# Nanobody substitutions against very short patch repair endonuclease

The target is the bacterial very short patch repair endonuclease.

Target sequence: MVDTLTPAQRSERMSRIRSNNTKPEVALRKALHRLGFRFRLQGRRLVGKPDIVLPKHRTVIFVHGCFWHRHAGCKIATMPKSNTEFWAAKFRRNVARDASVIEQLQSAGWYVFVAWECDLGSPAKVAATADGIASAIRARAS

Starting nanobody, numbered sequentially rather than by an antibody scheme: QVQLVESGGGLVQVGGSLRLSCVVSGSVSSMTLMGWYRQAPGKRREMVADILSDGNADYAGSVKGRFTISRDNAKKTSYLQMNNVKPEDTGVYYCRLLAFQLYWGQGTQVTVSS

A model of the two together, with the target as the first chain:
């Protein structure tokens, strides 16, 4: 009887431990705040519990880990070589949940953005991500 | 902006084959999951098959062994090869893309005749 975590499972647990107070999430919020956006804690009452909610703009932002949410074409989104059926099932559940959450939010009139962890890995990348989100929101307001 | 364009629908005889294609046009940064859904008259839209960017595919039980989904990431295209079709495969087939948002195609009719 063997009950061990794979390297990928251990990485995922460490990522989840950091997600509630992670630097990327906080950095993105600060960048959006500097651009004049104000956010609220209303995300805990919305489906999927979005990381950032911009009520004035009817917009939500998810900060997605690339491995867990299967960022296409990303080096971080590796496929574990052991326990392949377990990982395939786990990833499919995560992606299916993402699709369901996004569809429900869109149906309720919310705009949804995903910010990938790999696009939040430096102050320059965070600023560019925030600028892109701001531009998209402002373009829709016209 | 982002559009999903289906092609390849039409009339096919029971036991025959048909290949559906869905091309994603427009600027999209990530195509995590591509899929095919279908809706018969008076029924709810149901999943037929989907495929992750790494080629991992899943199928509804009713089509396993008869249908094959594939994707060409460079061409931003998914394919549904429908073999040994049955009357219950009749319906409108919709392409779906999960990227930073969820996108649907307009649908293409597949009619299986005896």
């Amino acid at each position: 009887m063997v009950d061990t975590l794979t390297p990928a499972q251990r990485s995922e647990r460490m990522s989840r431990i950091r997600s509630n107070n992670t630097k990327p999430e906080v950095a993105l919020r600060k960048a959006l705040h500097r651009l004049g956006f104000r956010f609220r804690l209303q995300g805990r009452r919305l489906v999927g519990k979005p990381d950032i909610v911009l009520p004035k703009h009817r917009t939500v932002i998810f900060v997605h880990g690339c491995f867990w949410h299967r960022h296409a074409g990303c080096k971080i989104a590796t496929m574990p070589k052991s326990n392949t059926e377990f990982w395939a099932a786990k990833f499919r559940r995560n992606v299916a949940r993402d699709a369901s959450v996004i569809e429900q939010l869109q149906s309720a009139g919310w705009y949804v953005f995903v910010a990938w962890e790999c696009d939040l890995g430096s102050p320059a990348k965070v600023a560019a991500t925030a600028d892109g989100i701001a531009s998209a929101i402002r373009a829709r307001a016209s | 902006q982002v559009q999903l364009v289906e092609s390849g629908g039409g009339l096919v005889q029971v036991g025959g084959s048909l290949r559906l294609s869905c091309v994603v046009s427009g600027s999209v940064s990530s195509m995590t999951l591509m899929g095919w859904y279908r809706q018969a008259p008076g029924k709810r839209r149901e999943m037929v098959a989907d495929i992750l960017s790494d080629g991992n595919a899943d199928y509804a039980g009713s089509v396993k062994g008869r249908f094959t989904i594939s994707r060409d990431n460079a061409k931003k295209t998914s394919y549904l090869q429908m073999n040994n079709v049955k009357p219950e495969d009749t319906g409108v087939y919709y392409c779906r893309l999960l990227a930073f948002q969820l996108y649907w195609g307009q649908g293409t009719q597949v009619t299986v005749s005896s």

All structures and outcomes described here are computed predictions, plausible but untested by experiment.

## CDR1 and CDR2 around target R92 and V95

Step 1. Is the L52F+D58S variant predicted to bind more strongly or more weakly?

Result: Neither; about equal. In CDR2, binder L52 rests against target V95, and the larger phenylalanine also reaches R70 and R92. Binder S58 still touches target R92 but cannot form the aspartate's salt bridge. Elsewhere, binder Q101 and L102 gain hydrogen bonds to target V112 and Q106, respectively. The gains and the loss may cancel. The starting design stays.

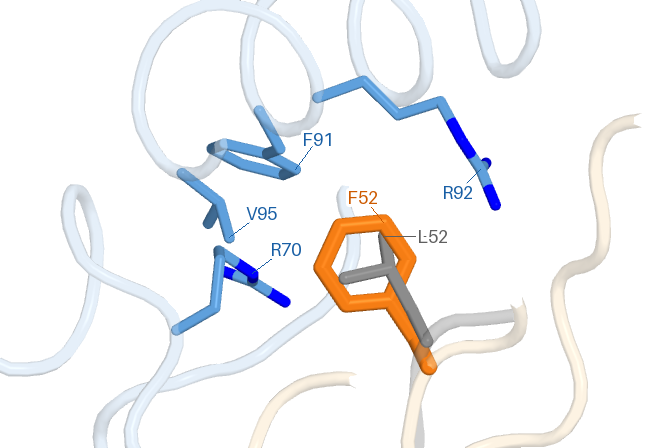
L52F, with the old side chain in gray, the new one in orange, and target R70, F91, R92 and V95 in blue. The close-ups each come from a single predicted structure, whose polar contacts are dashed; the description keeps to bonds found in a majority of the models.

Step 2. Does L52M reduce the binder's predicted affinity for the target?

Result: No, predicted affinity increases. Methionine keeps the leucine's contact with target V95 and adds R70 and F91. Its long, flexible side chain probably settles well between the aromatic ring and the arginine's hydrocarbon stem. L52M is carried forward.

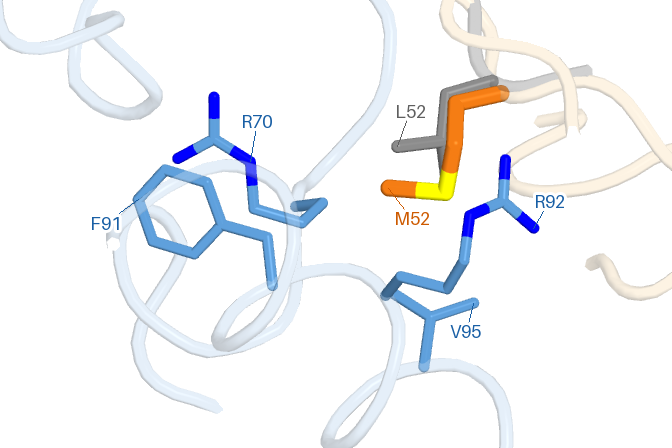
L52M beside target R70, F91, R92 and V95.

Step 3. Good or bad for modelled binding: L33D?

Result: Very bad. Binder L33, in CDR1, lies against target V95. With aspartate there, the binder cannot be placed reliably on the target. A likely reason is the cost of putting a charge against a nonpolar valine. L33 stays.

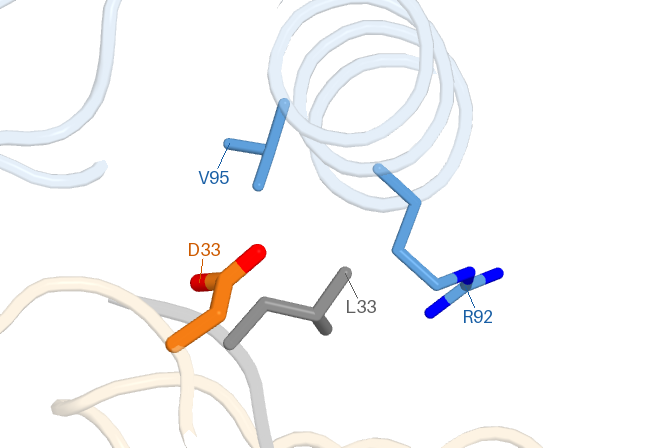
L33D beside target R92 and V95.

Step 4. Is L33I+A57G expected to compromise recognition of the target?

Result: Yes, severely. Before the change, binder L33 meets target V95, while A57 in CDR2 only grazes target R92. The variant has no dependable bound structure. Isoleucine's branch near the backbone may fit poorly, or glycine may loosen CDR2, but the two effects cannot be separated. Neither substitution is kept.

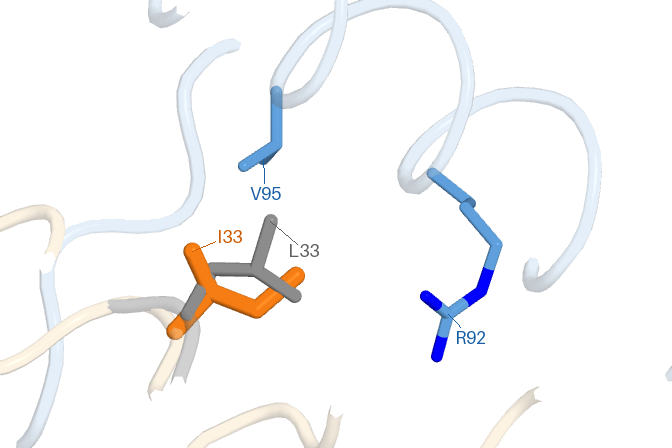
L33I beside target R92 and V95.

## CDR3 and the CDR2 turn

Step 5. Stronger or weaker: which describes the L102M variant's predicted binding?

Result: Much weaker. Binder L102, in CDR3, leans on target E103, whereas methionine lies against A99. The backbone hydrogen bond to target Q106 survives, but binder T32 loses its bond to the backbone of target R70. That loss in another loop suggests a shift in how the binder sits. L102 stays.

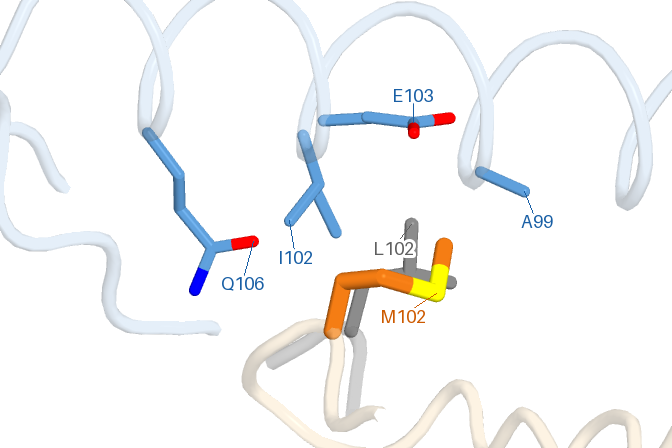
L102M with target A99, I102, E103 and Q106.

Step 6. Does D54Y lower the computed affinity?

Result: No, computed affinity rises. Binder D54, in CDR2, only brushes target M79, while tyrosine packs against it. An aromatic ring is plausibly a better neighbor for methionine than a charged carboxylate is. The best design so far now carries L52M+D54Y.

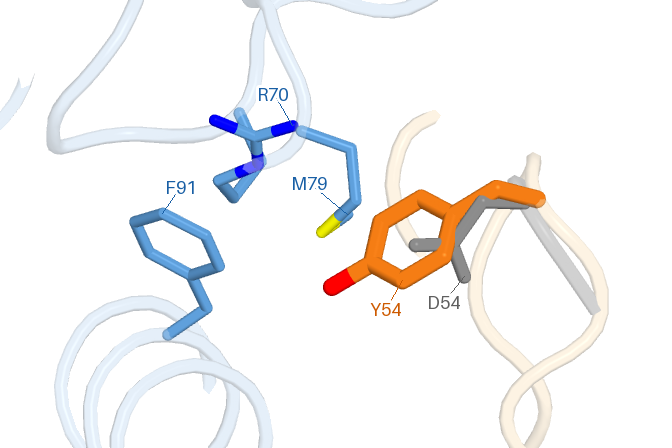
D54Y with target R70, M79 and F91.

Step 7. Is D58I+L102V good or bad for predicted binding?

Result: Very bad. Binder D58 in CDR2, by now without its salt bridge, touches target R92, as does isoleucine. In CDR3, valine keeps the leucine's contact with target E103 and adds A99, I102 and a backbone hydrogen bond to Q106. Target E103 also gains a salt bridge from binder R96 and a hydrogen bond from binder W104. These added contacts do not explain the decline. Both substitutions are dropped.

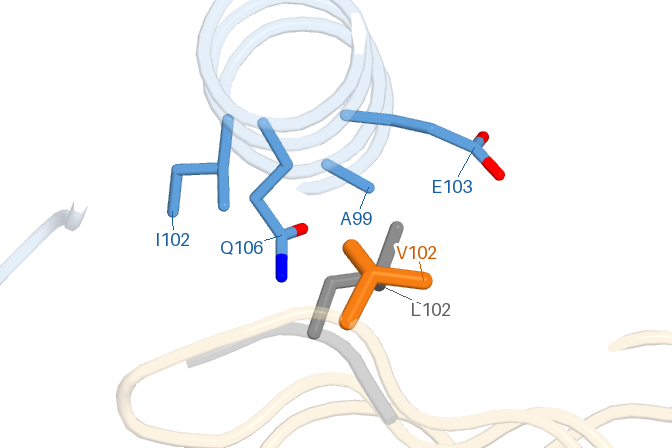
L102V with target A99, I102, E103 and Q106.

Step 8. Does L98T compromise modelled recognition of the target?

Result: Yes, greatly. Binder L98, in CDR3, covers target A99 on a helix, and the threonine variant finds no convincing bound position. Alanine offers only a methyl group, so a shorter, more polar partner probably struggles to reach and bury it. L98 stays.

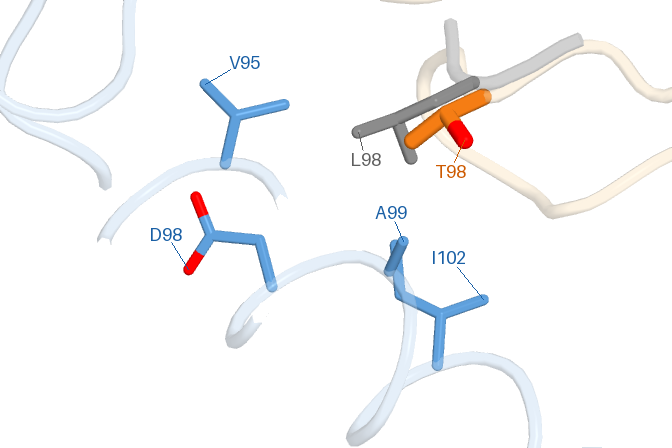
L98T near target V95, D98, A99 and I102.

Step 9. Should we expect stronger or weaker binding from M31G+L98A?

Result: Much weaker, by prediction. Binder M31 in CDR1 has only a glancing contact with target A72, while binder L98 sits on target A99. The variant's placement is too uncertain to assign contacts. Shortening L98 could account for this, as in step 8, though glycine may also unsettle CDR1. Neither is kept.

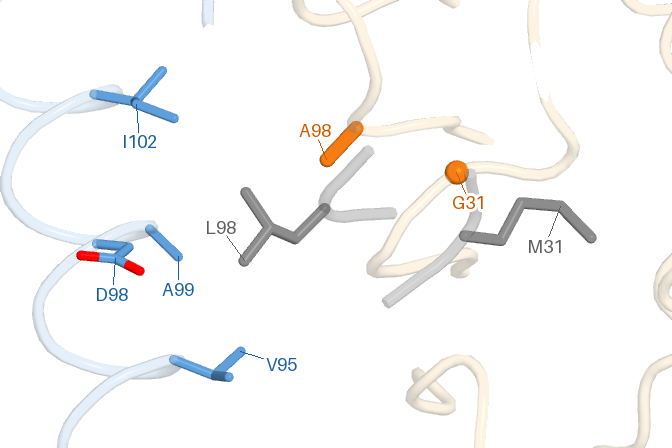
M31G+L98A, shown with target V95, D98, A99 and I102.

Step 10. Good or bad for computed binding: G55L?

Result: Very bad. Binder G55, in CDR2, makes no lasting contact with the target. Leucine reaches target M79 and A88, but neighboring binder N56 loses a hydrogen bond to target R92. Glycine allows backbone angles that leucine disfavors, so it may shape the turn that positions N56. G55 stays.

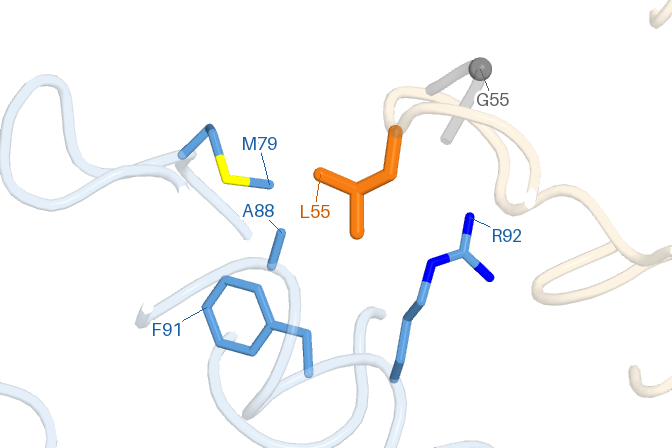
G55L near target M79, A88, F91 and R92.

## CDR1 along the target loop from R70 to A72

Step 11. Is S29A+T32S predicted to compromise recognition?

Result: Yes, severely. Binder position 29 has no consistent target contact as either serine or alanine. Binder T32 hydrogen-bonds to the backbone of target R70 and nestles against R70 and V95. Serine keeps the bond but loses the packing. This points to threonine's methyl group, although an indirect effect of S29A cannot be excluded. Both are dropped.

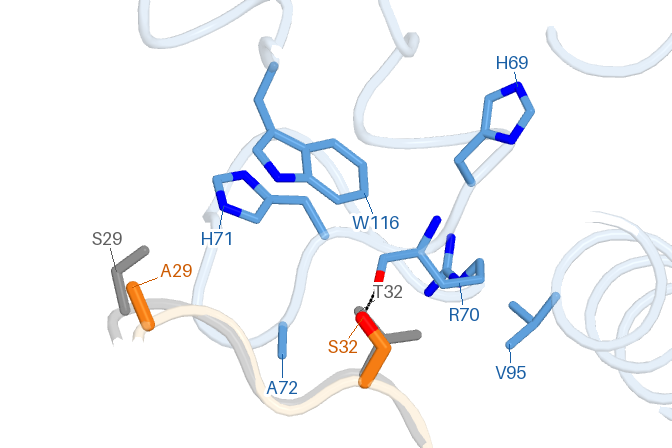
S29A+T32S with target H69, R70, H71, A72, V95 and W116.

Step 12. Does S30N reduce predicted affinity?

Result: Yes, predicted affinity decreases, though less sharply than in step 11. Binder S30 hydrogen-bonds to the backbone of target A72. Asparagine preserves that bond and also touches target H71 and W116. The contacts leave the loss unexplained, though partly burying a larger polar group may be costly. S30 stays.

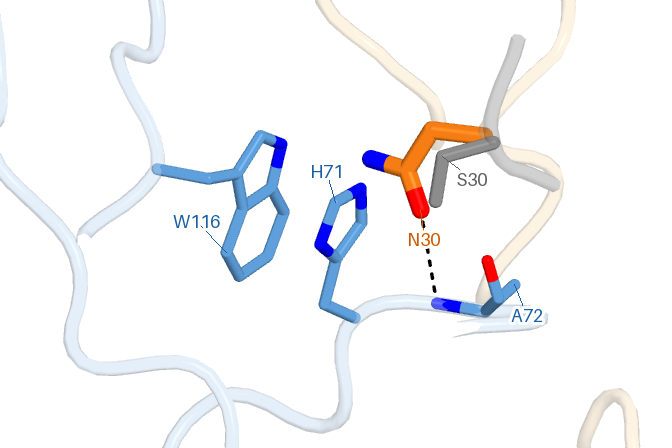
S30N beside target H71, A72 and W116.

## CDR2 by the target loop, CDR3 by the helix and strand

Step 13. Is the modelled binding of S53F+F100G stronger or weaker?

Result: Stronger. Binder S53, in CDR2, touches target A72, and phenylalanine extends over G73 too, where the lack of a side chain may let a flat ring lie close. In CDR3, binder F100 only skims target V112, F113 and V114, and glycine has similarly faint contact with I102 and V114. Binder S30 gains packing against target W116, while binder Y54 loses its packing against target M79. Neither substitution can take sole credit, and both join the best design so far.

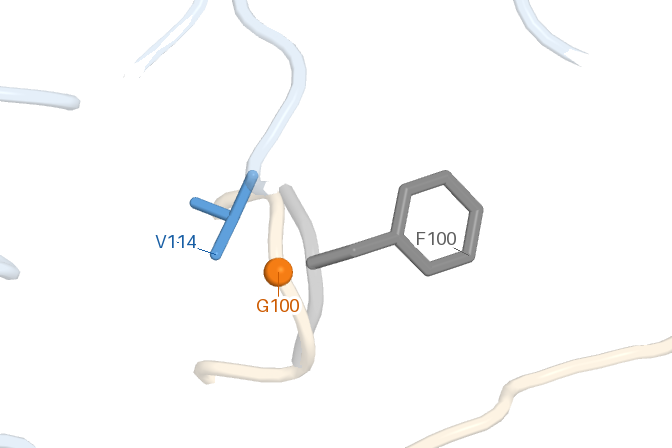
F100G near target V114.

Step 14. Good or bad for expected binding: F53L+L102P?

Result: Very bad. Binder F53 covers target A72 and G73, while binder L102 touches target E103 and hydrogen-bonds through its backbone to Q106. The variant yields no trustworthy complex. Proline restricts the backbone and lacks an amide hydrogen, so it may disrupt CDR3, and losing the ring at 53 may also matter. Neither is kept.

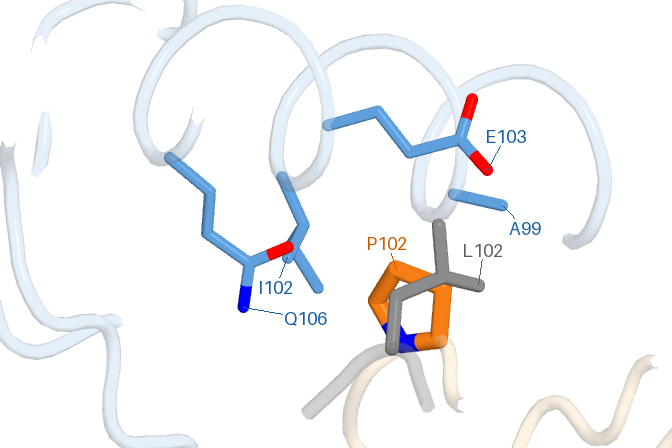
L102P with target A99, I102, E103 and Q106.

Step 15. Does F53L alone compromise predicted recognition?

Result: Yes, greatly. Leucine retains the contact with target A72 but loses G73, and binder S30 no longer packs against target W116. Nonpolar character alone thus seems insufficient, and the ring's reach or flatness probably matters. F53L could also account for step 14, leaving the effect of L102P unknown. F53 stays.

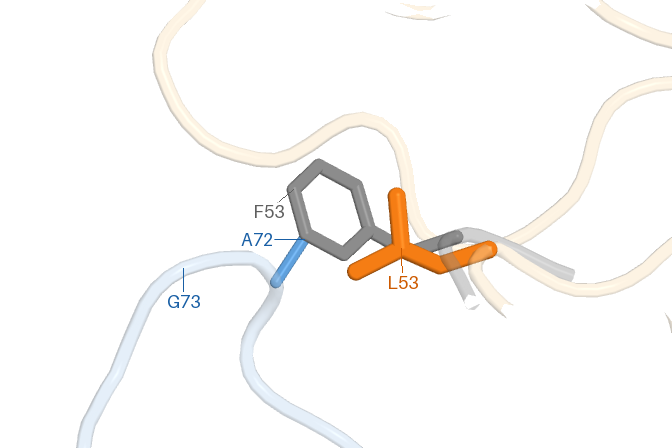
F53L beside target A72 and G73.

## The whole interface

The best design overall carries L52M+S53F+D54Y+F100G. It is predicted to bind far better than the starting nanobody, with a confidently modelled interface.

Final sequence: QVQLVESGGGLVQVGGSLRLSCVVSGSVSSMTLMGWYRQAPGKRREMVADIMFYGNADYAGSVKGRFTISRDNAKKTSYLQMNNVKPEDTGVYYCRLLAGQLYWGQGTQVTVSS

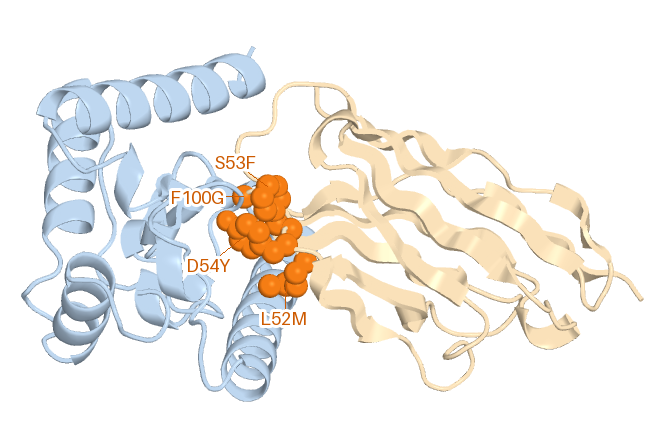
The final complex, with the target in pale blue, the binder in pale orange, and side chains that differ from the start as orange spheres.

Along the target's helical surface, the predictions favor well-fitted nonpolar side chains: binder L33 on target V95, M52 across target F91, V95 and the loop residue R70, L98 on target A99, and L102 on target E103. Along the target loop, they favor an aromatic ring at binder position 53 and the small hydroxyl side chains of S30 and T32, which bond to the target backbone.

Polar contacts complete the modelled interface: binder D50 and N56 engage target R92, and binder R96 pairs with target E103, though none of these positions is varied. Tyrosine is favored over aspartate at binder position 54, even though its packing on target M79 does not persist, and glycine is accepted at 100 alongside F53.

The predictions argue against a negative charge at binder position 33, shortening L98, enlarging S30 or G55, and trading F53 for leucine or L102 for methionine. Extra contacts alone are a poor guide, especially when they come at the cost of an existing hydrogen bond.